The target was protein O-mannosyl-transferase TMTC2-like, from Clupeocephala.

Target sequence: MAQKAAELDSSESDVLFSAAHMLRQASLNEAVERYYGKAADLRPDHPAALMNLGVILHLNGKLKEAESNYLRVLQLKPDLITQSNLHKLWNVMQKQGLRASGT

Starting nanobody, numbered sequentially along the chain: QLQLVESGGGLVQAGGSLRLSCTASGRTDAMGWFRQGPGKEREFVASISRDGGSTYYADSVKGRFTISRDNAKNTLYLQMNSLKSEDTAVYYCAKGPLDLGEGLLYFGFLYDVWGKGTRVTVSS

Folding the sequences together gives this model.
Amino acid sequence: MAQKAAELDSSESDVLFSAAHMLRQASLNEAVERYYGKAADLRPDHPAALMNLGVILHLNGKLKEAESNYLRVLQLKPDLITQSNLHKLWNVMQKQGLRASGT
Amino acid sequence: QLQLVESGGGLVQAGGSLRLSCTASGRTDAMGWFRQGPGKEREFVASISRDGGSTYYADSVKGRFTISRDNAKNTLYLQMNSLKSEDTAVYYCAKGPLDLGEGLLYFGFLYDVWGKGTRVTVSS
């Protein structure tokens, strides 16, 4: 029931709100990631689509993929939200040994 | 653990104003207000980016409500003017683990810490 509701279109915010509350503990954002991945594929140079996918990848722990999306946003335009999230991502990556001083 | 505490709710006449506050126990990124009316699902009201430079509103409150934040005090505000009976709800403060853009702000599942709510009742 909760997993099926999480597969619904993101525009149905109230339904997704209830289902997502039940699923967040399990990091079941994979369905949402697939949705935003398809949206970014349809709009490959759209900064909001890339930033949204970057955020979802970041929260799902796919840190290198999230970095790629954030950097692409910044390549397309200056964006303070994206810069803030990228700094947080780099801090997480450094703590996990995926990014060290001088790399 | 970061905590959010709302205050400022109460009884107000239609057409009146209230200002809600939400104090966080530490630094936060994106923050937002949600509300749940009697017999209704929780709905998005307003959100604000970490630096306060971007704000977003539900259509039902646009022009009447103003979200703001004071990061020195770790406090989020919602100024509610021209209140209507349909604004009666429990108002919840929430924060995300990241800053959020327009396409994500209305999704409550992206907010990871929630306050317990403050009740607003608008009488006619």

All structures and outcomes were computed rather than measured, with each effect judged by comparing the predicted interface of a variant with that of its parent, the best design up to that point.

## Aspartate 99 to isoleucine

Changing binder aspartate 99 to isoleucine sharply decreased predicted affinity. In the parent, Asp99 of the CDR3 loop lay against target Ile81 and formed a backbone hydrogen bond with Asn85. The variant could not be placed reliably on the target. Although isoleucine might seem a natural partner for Ile81, its branching near the backbone may have disturbed the loop's shape.

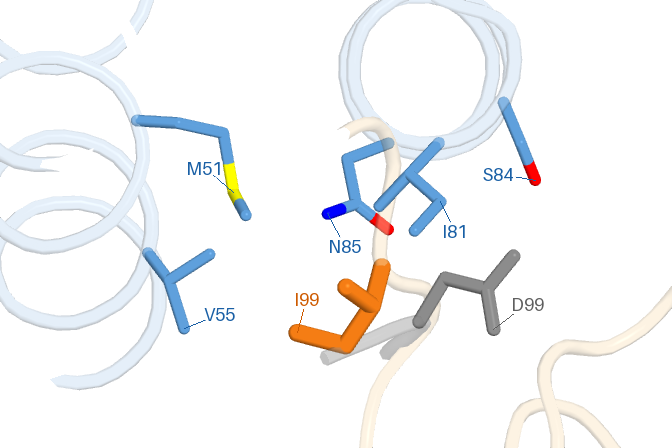
Aspartate 99 (gray) to isoleucine (orange), overlaid on the parent's pose, with target Ile81, Ser84 and Asn85 in blue. Here and below, any dashes link polar atoms that lie close in one sampled model; the description keeps to bonds found in a majority of the models.

## Positions 98 and 106

Leucine 98 to valine, together with tyrosine 106 to isoleucine, caused a large decrease in predicted affinity. Binder Leu98 had nestled among target Val55, His58, Leu59, Asn85 and Lys88, whereas Tyr106 had no consistent partner. No dependable binding mode emerged. The shorter valine may have failed to span this surface, though the two substitutions were not separated.

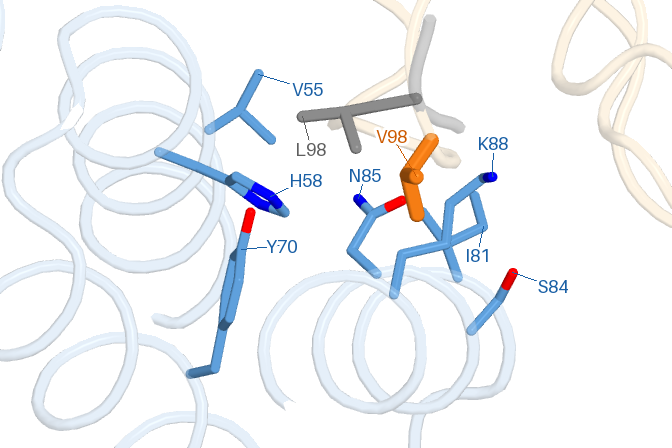
Leucine 98 to valine, overlaid on the parent's pose beside target Val55, His58, Asn85 and Lys88.

## Positions 98 and 112

With leucine 98 changed to serine and aspartate 112 to leucine, predicted affinity fell steeply. Binder Asp112 had made no lasting contact, so suspicion rested mainly on position 98, where a small, polar serine would cover little of target Val55 and Leu59. The variant's placement was too uncertain to confirm this.

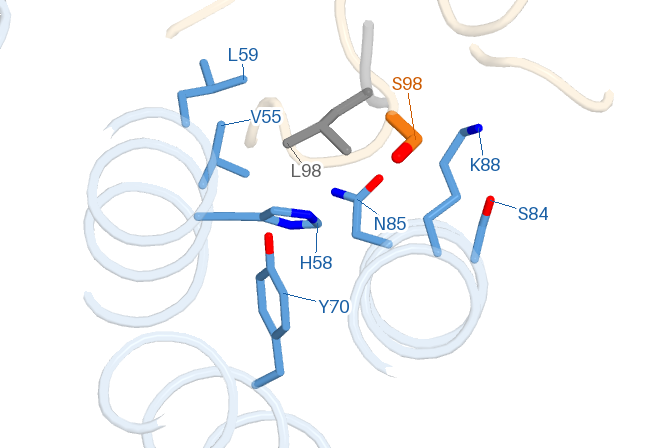
Leucine 98 to serine, superimposed on the parent's pose near target Val55, His58 and Leu59.

## Positions 98 and 107

Pairing leucine 98 to serine with phenylalanine 107 to asparagine greatly decreased predicted affinity and left the complex poorly defined. Binder Phe107 had only grazed target Tyr36. Loss of the much broader packing of Leu98 was therefore the likelier cause.

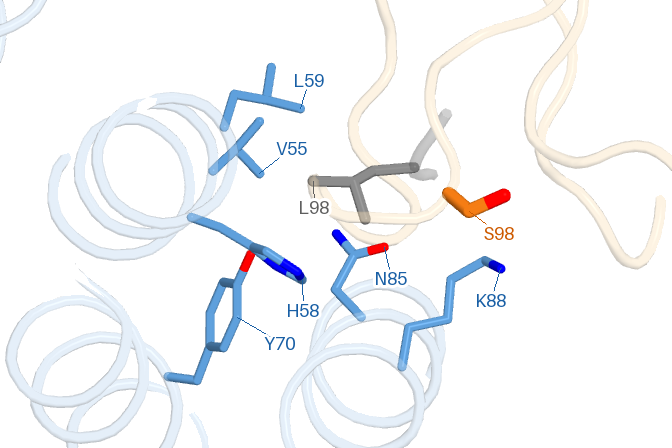
Leucine 98 to serine on the parent's pose, with target His58, Leu59, Asn85 and Lys88.

## Positions 100 and 110

The variant carrying leucine 100 to aspartate and leucine 110 to glutamate had far lower predicted affinity. Binder Leu100 had brushed target Met51, Val55 and Ile81, and Leu110 had rested on Leu59. No reliable arrangement replaced these contacts. Carboxylates are costly to strip of water beside nonpolar groups, so either substitution could have been responsible.

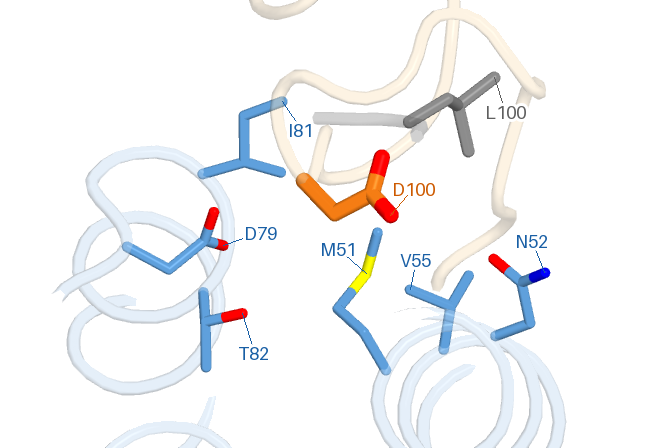
Leucine 100 to aspartate, overlaid on the parent's pose near target Met51, Val55 and Ile81.

## Phenylalanine 107 to asparagine

On its own, phenylalanine 107 to asparagine left predicted affinity essentially unchanged, and the parent was retained. Both side chains made only glancing contact with target Tyr36, suggesting that the aromatic ring contributed little. This strengthened the case against serine 98 in the earlier pairing.

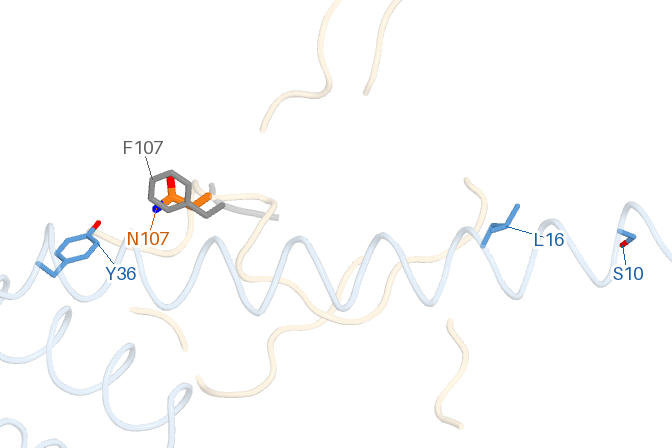
Phenylalanine 107 to asparagine, with target Ser10, Leu16 and Tyr36.

## Leucine 104 to tryptophan

Changing leucine 104 to tryptophan decreased predicted affinity. Binder Leu104 had fitted among target Tyr36, Asn52, Val55 and Ile56, while the variant's position on the target was uncertain. The rigid indole was probably too bulky for a site that accommodated leucine.

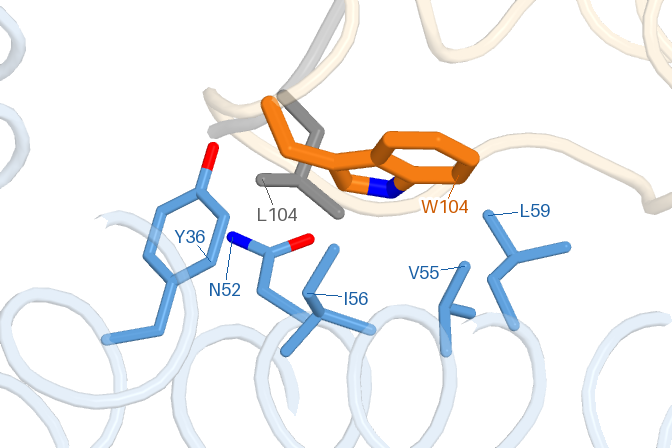
Leucine 104 to tryptophan among target Tyr36, Asn52, Val55 and Ile56.

## Positions 106 and 107

Tyrosine 106 to aspartate and phenylalanine 107 to leucine together increased predicted affinity, and this variant became the parent. Binder Leu107 settled against target Tyr36, which phenylalanine had merely skimmed. Position 106 had no stable contact before or after. A closer fit of leucine to the tyrosine ring was a plausible explanation, although an indirect effect of Asp106 on the loop could not be excluded.

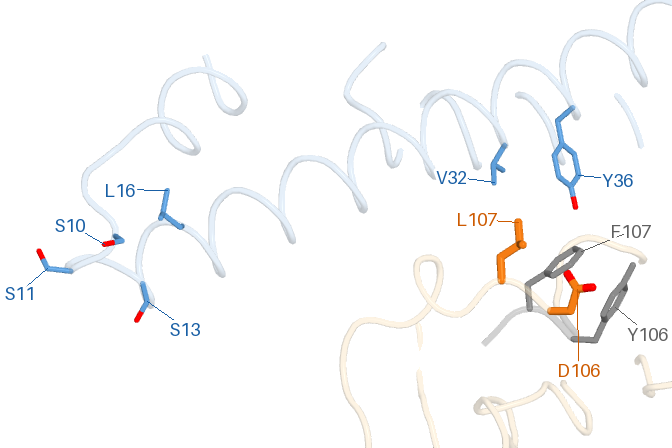
Tyrosine 106 to aspartate and phenylalanine 107 to leucine, with target Leu16, Val32 and Tyr36.

## Aspartate 99 to tyrosine

When aspartate 99 was changed to tyrosine in the new parent, predicted affinity dropped sharply. The contact with target Ile81 and the backbone hydrogen bond to Asn85 gave way to an ill-defined complex. An aromatic residue thus served no better than an aliphatic one, suggesting that the compact shape or charge of aspartate mattered.

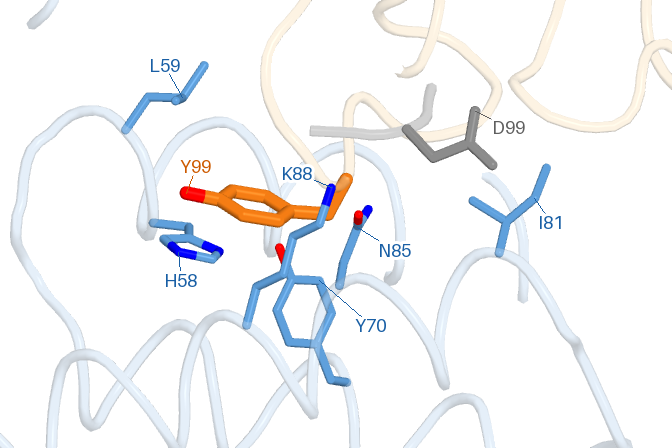
Aspartate 99 to tyrosine, laid onto the parent's pose with target Tyr70, Ile81 and Asn85.

## Positions 99 and 100

Aspartate 99 to threonine, combined with leucine 100 to valine, produced a large decrease in predicted affinity. In the parent, Asp99 engaged target Ile81 and Asn85, and Leu100 lightly touched Val55 and Ile81. The variant had no trustworthy placement. Both new residues branch near the backbone and may have strained the loop, but loss of the aspartate could also have sufficed.

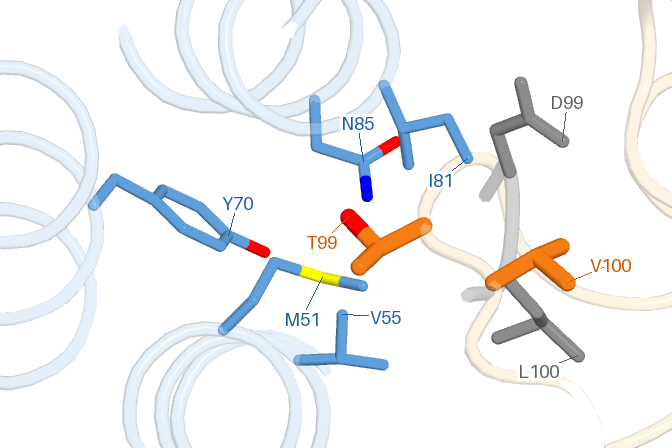
Aspartate 99 to threonine and leucine 100 to valine on the parent's pose, beside target Val55, Ile81 and Asn85.

## Positions 49 and 107

Changing serine 49 to leucine and leucine 107 back to phenylalanine lowered predicted affinity. In CDR2, Leu49 pressed on target Ile81, which serine had scarcely reached, while position 107 exchanged target Tyr36 for Val32. Binder Pro97 and Phe109 gained contacts with target Leu59 and Leu28, respectively, and binder Glu102 lost its backbone hydrogen bond to Asn52. The result was consistent with a preference for leucine against Tyr36, without isolating it.

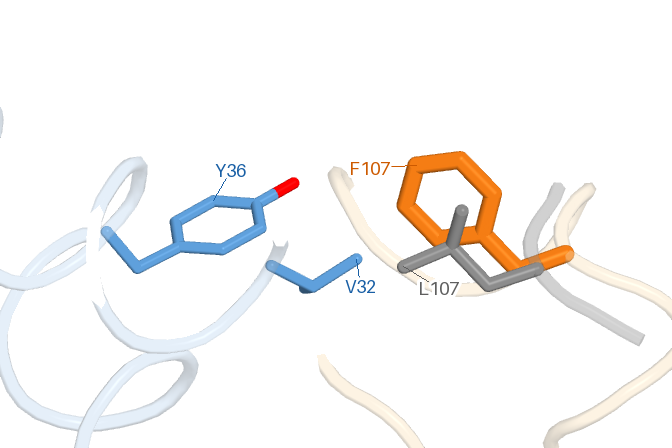
Leucine 107 to phenylalanine, with target Val32 and Tyr36.

## Leucine 104 to isoleucine

Leucine 104 to isoleucine made no appreciable difference to predicted affinity and was not carried forward. Ile104 kept target Tyr36, Asn52 and Ile56 as partners but lost Val55. Binder Gly103 gave up a backbone hydrogen bond to Tyr36, while Phe109 gained contact with target Leu59. These changes may have balanced out, at a site that seemed to tolerate a new shape better than extra bulk.

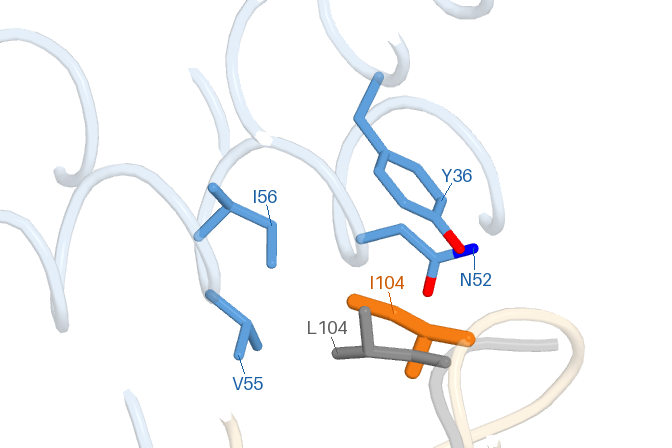
Leucine 104 to isoleucine among target Tyr36, Asn52, Val55 and Ile56.

## Glycine 101 to proline

Changing glycine 101 to proline greatly increased predicted affinity and gave a new parent. Glycine had hardly touched target Met51 and Ile81, whereas the proline ring lay against Met51, Asn52 and Val55. Binder Ser49 also closed onto Ile81.

The gain came despite the loss of backbone hydrogen bonds from binder Pro97 to target Lys88 and from binder Glu102 to Asn52, and of the contact between Leu98 and target Val55. Proline probably helped by adding nonpolar surface while restricting a backbone that glycine had left flexible.

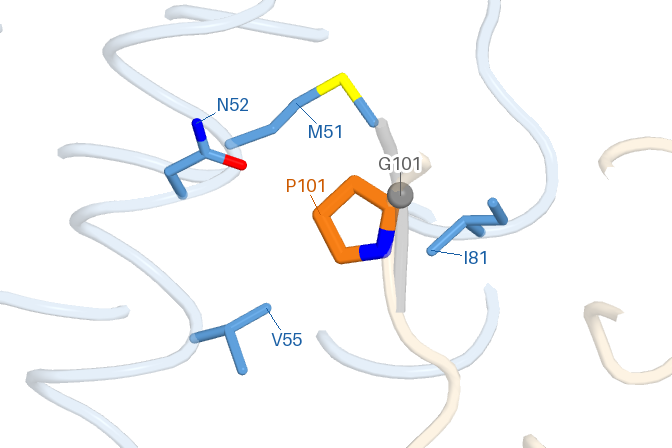
Glycine 101 to proline, with target Met51, Asn52, Val55 and Ile81.

## Positions 51 and 97

With aspartate 51 changed to phenylalanine and proline 97 to aspartate, predicted affinity rose, and both substitutions were kept. Binder Asp51 had just reached target Leu80, but Phe51 spread across Leu80, Ile81 and Ser84, a largely nonpolar patch suited to an aromatic ring. Position 97 traded packing against target Leu59 for a backbone hydrogen bond to Lys88, whose positive charge may also have favored aspartate.

Meanwhile, binder Arg50 lost its hydrogen bond to target Ser84, and Pro101 its contact with Val55. Neither substitution was tested alone, so their shares of the gain were unknown.

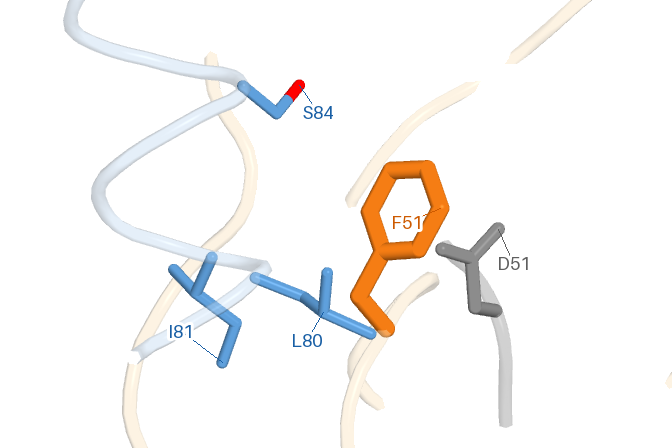
Aspartate 51 to phenylalanine beside target Leu80, Ile81 and Ser84.

## Leucine 98 to proline

Leucine 98 to proline brought a steep decrease in predicted affinity. The parent's leucine lay against target His58, Leu59 and Asn85, and without it the binder could not be positioned with confidence. Like valine and serine, proline lacks the reach of leucine, and it may also have distorted the backbone.

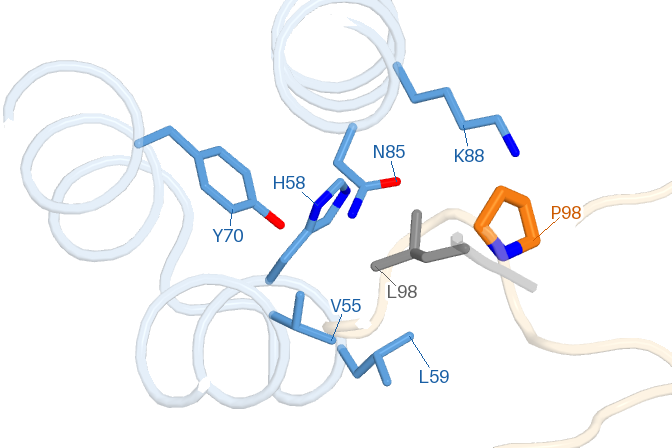
Leucine 98 to proline, overlaid on the parent's pose with target His58, Leu59 and Asn85.

## Proline 101 to methionine

On changing proline 101 to methionine, predicted affinity decreased greatly. Proline had rested on target Met51; methionine reached Ala48 and Ile81 as well, but the binder shifted. Binder Leu98 and Phe109 gained target Val55 and Ile56, respectively, while Phe51 lost Leu80 and Ser84, and Leu107 left Tyr36. Since both glycine and methionine fared much worse than proline, the compact, constrained ring probably mattered more than nonpolar surface alone.

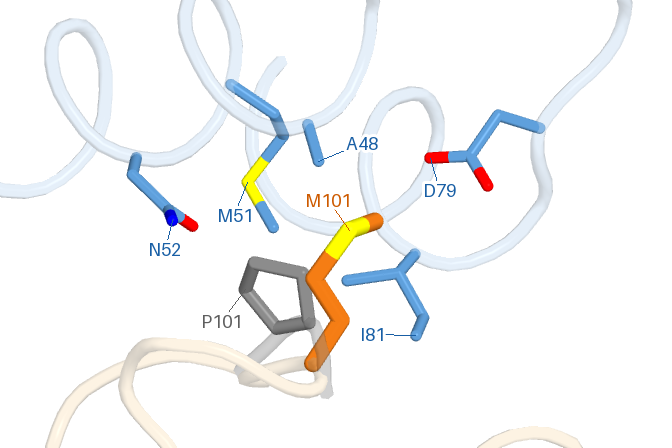
Proline 101 to methionine, with the parent laid onto the variant's pose near target Ala48, Met51 and Ile81.

## The resulting design

The best design carried aspartate 51 to phenylalanine, proline 97 to aspartate, glycine 101 to proline, tyrosine 106 to aspartate and phenylalanine 107 to leucine. Its predicted affinity was far above that of the starting nanobody, and its interface was modelled with confidence.

Final sequence: QLQLVESGGGLVQAGGSLRLSCTASGRTDAMGWFRQGPGKEREFVASISRFGGSTYYADSVKGRFTISRDNAKNTLYLQMNSLKSEDTAVYYCAKGDLDLPEGLLDLGFLYDVWGKGTRVTVSS

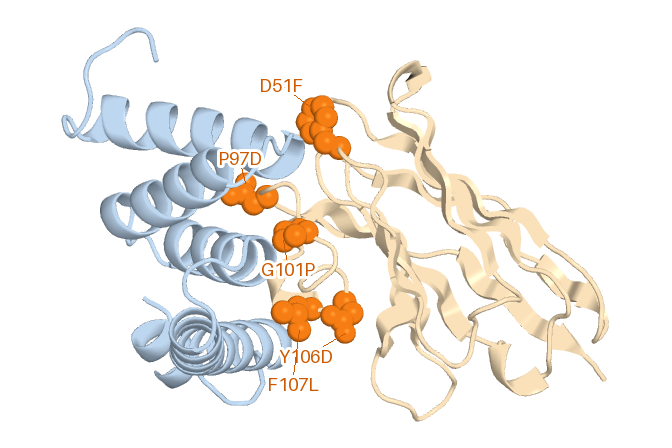
The whole final complex, with the target in pale blue, the binder in pale orange and side chains that differ from the start as orange spheres.

On this helical target surface, the predictions favored closely fitted, mostly nonpolar side chains presented by CDR3. Central were leucine at 98, against target His58, Leu59 and Asn85; aspartate at 99, at Ile81 and Asn85; and proline at 101, on Met51. Leucine or isoleucine suited position 104, among target Tyr36, Asn52 and Ile56. Paired substitutions gave less direct support to leucine at 107 on target Tyr36, phenylalanine at 51 over Leu80, Ile81 and Ser84, and aspartate at 97 by Lys88.

Binder Ser49 on target Ile81, Phe109 on Val32 and a salt bridge from Asp29 to Lys88 completed the interface, though none was tested alone. Binder Arg27 lay near that same lysine, a possible source of repulsion.

The predictions argued against shortening Leu98, replacing Asp99, placing a flexible residue at 101, crowding position 104 with a large ring, or making positions 100 and 110 both acidic. Extra local packing was not enough when it displaced the binder from its other contacts.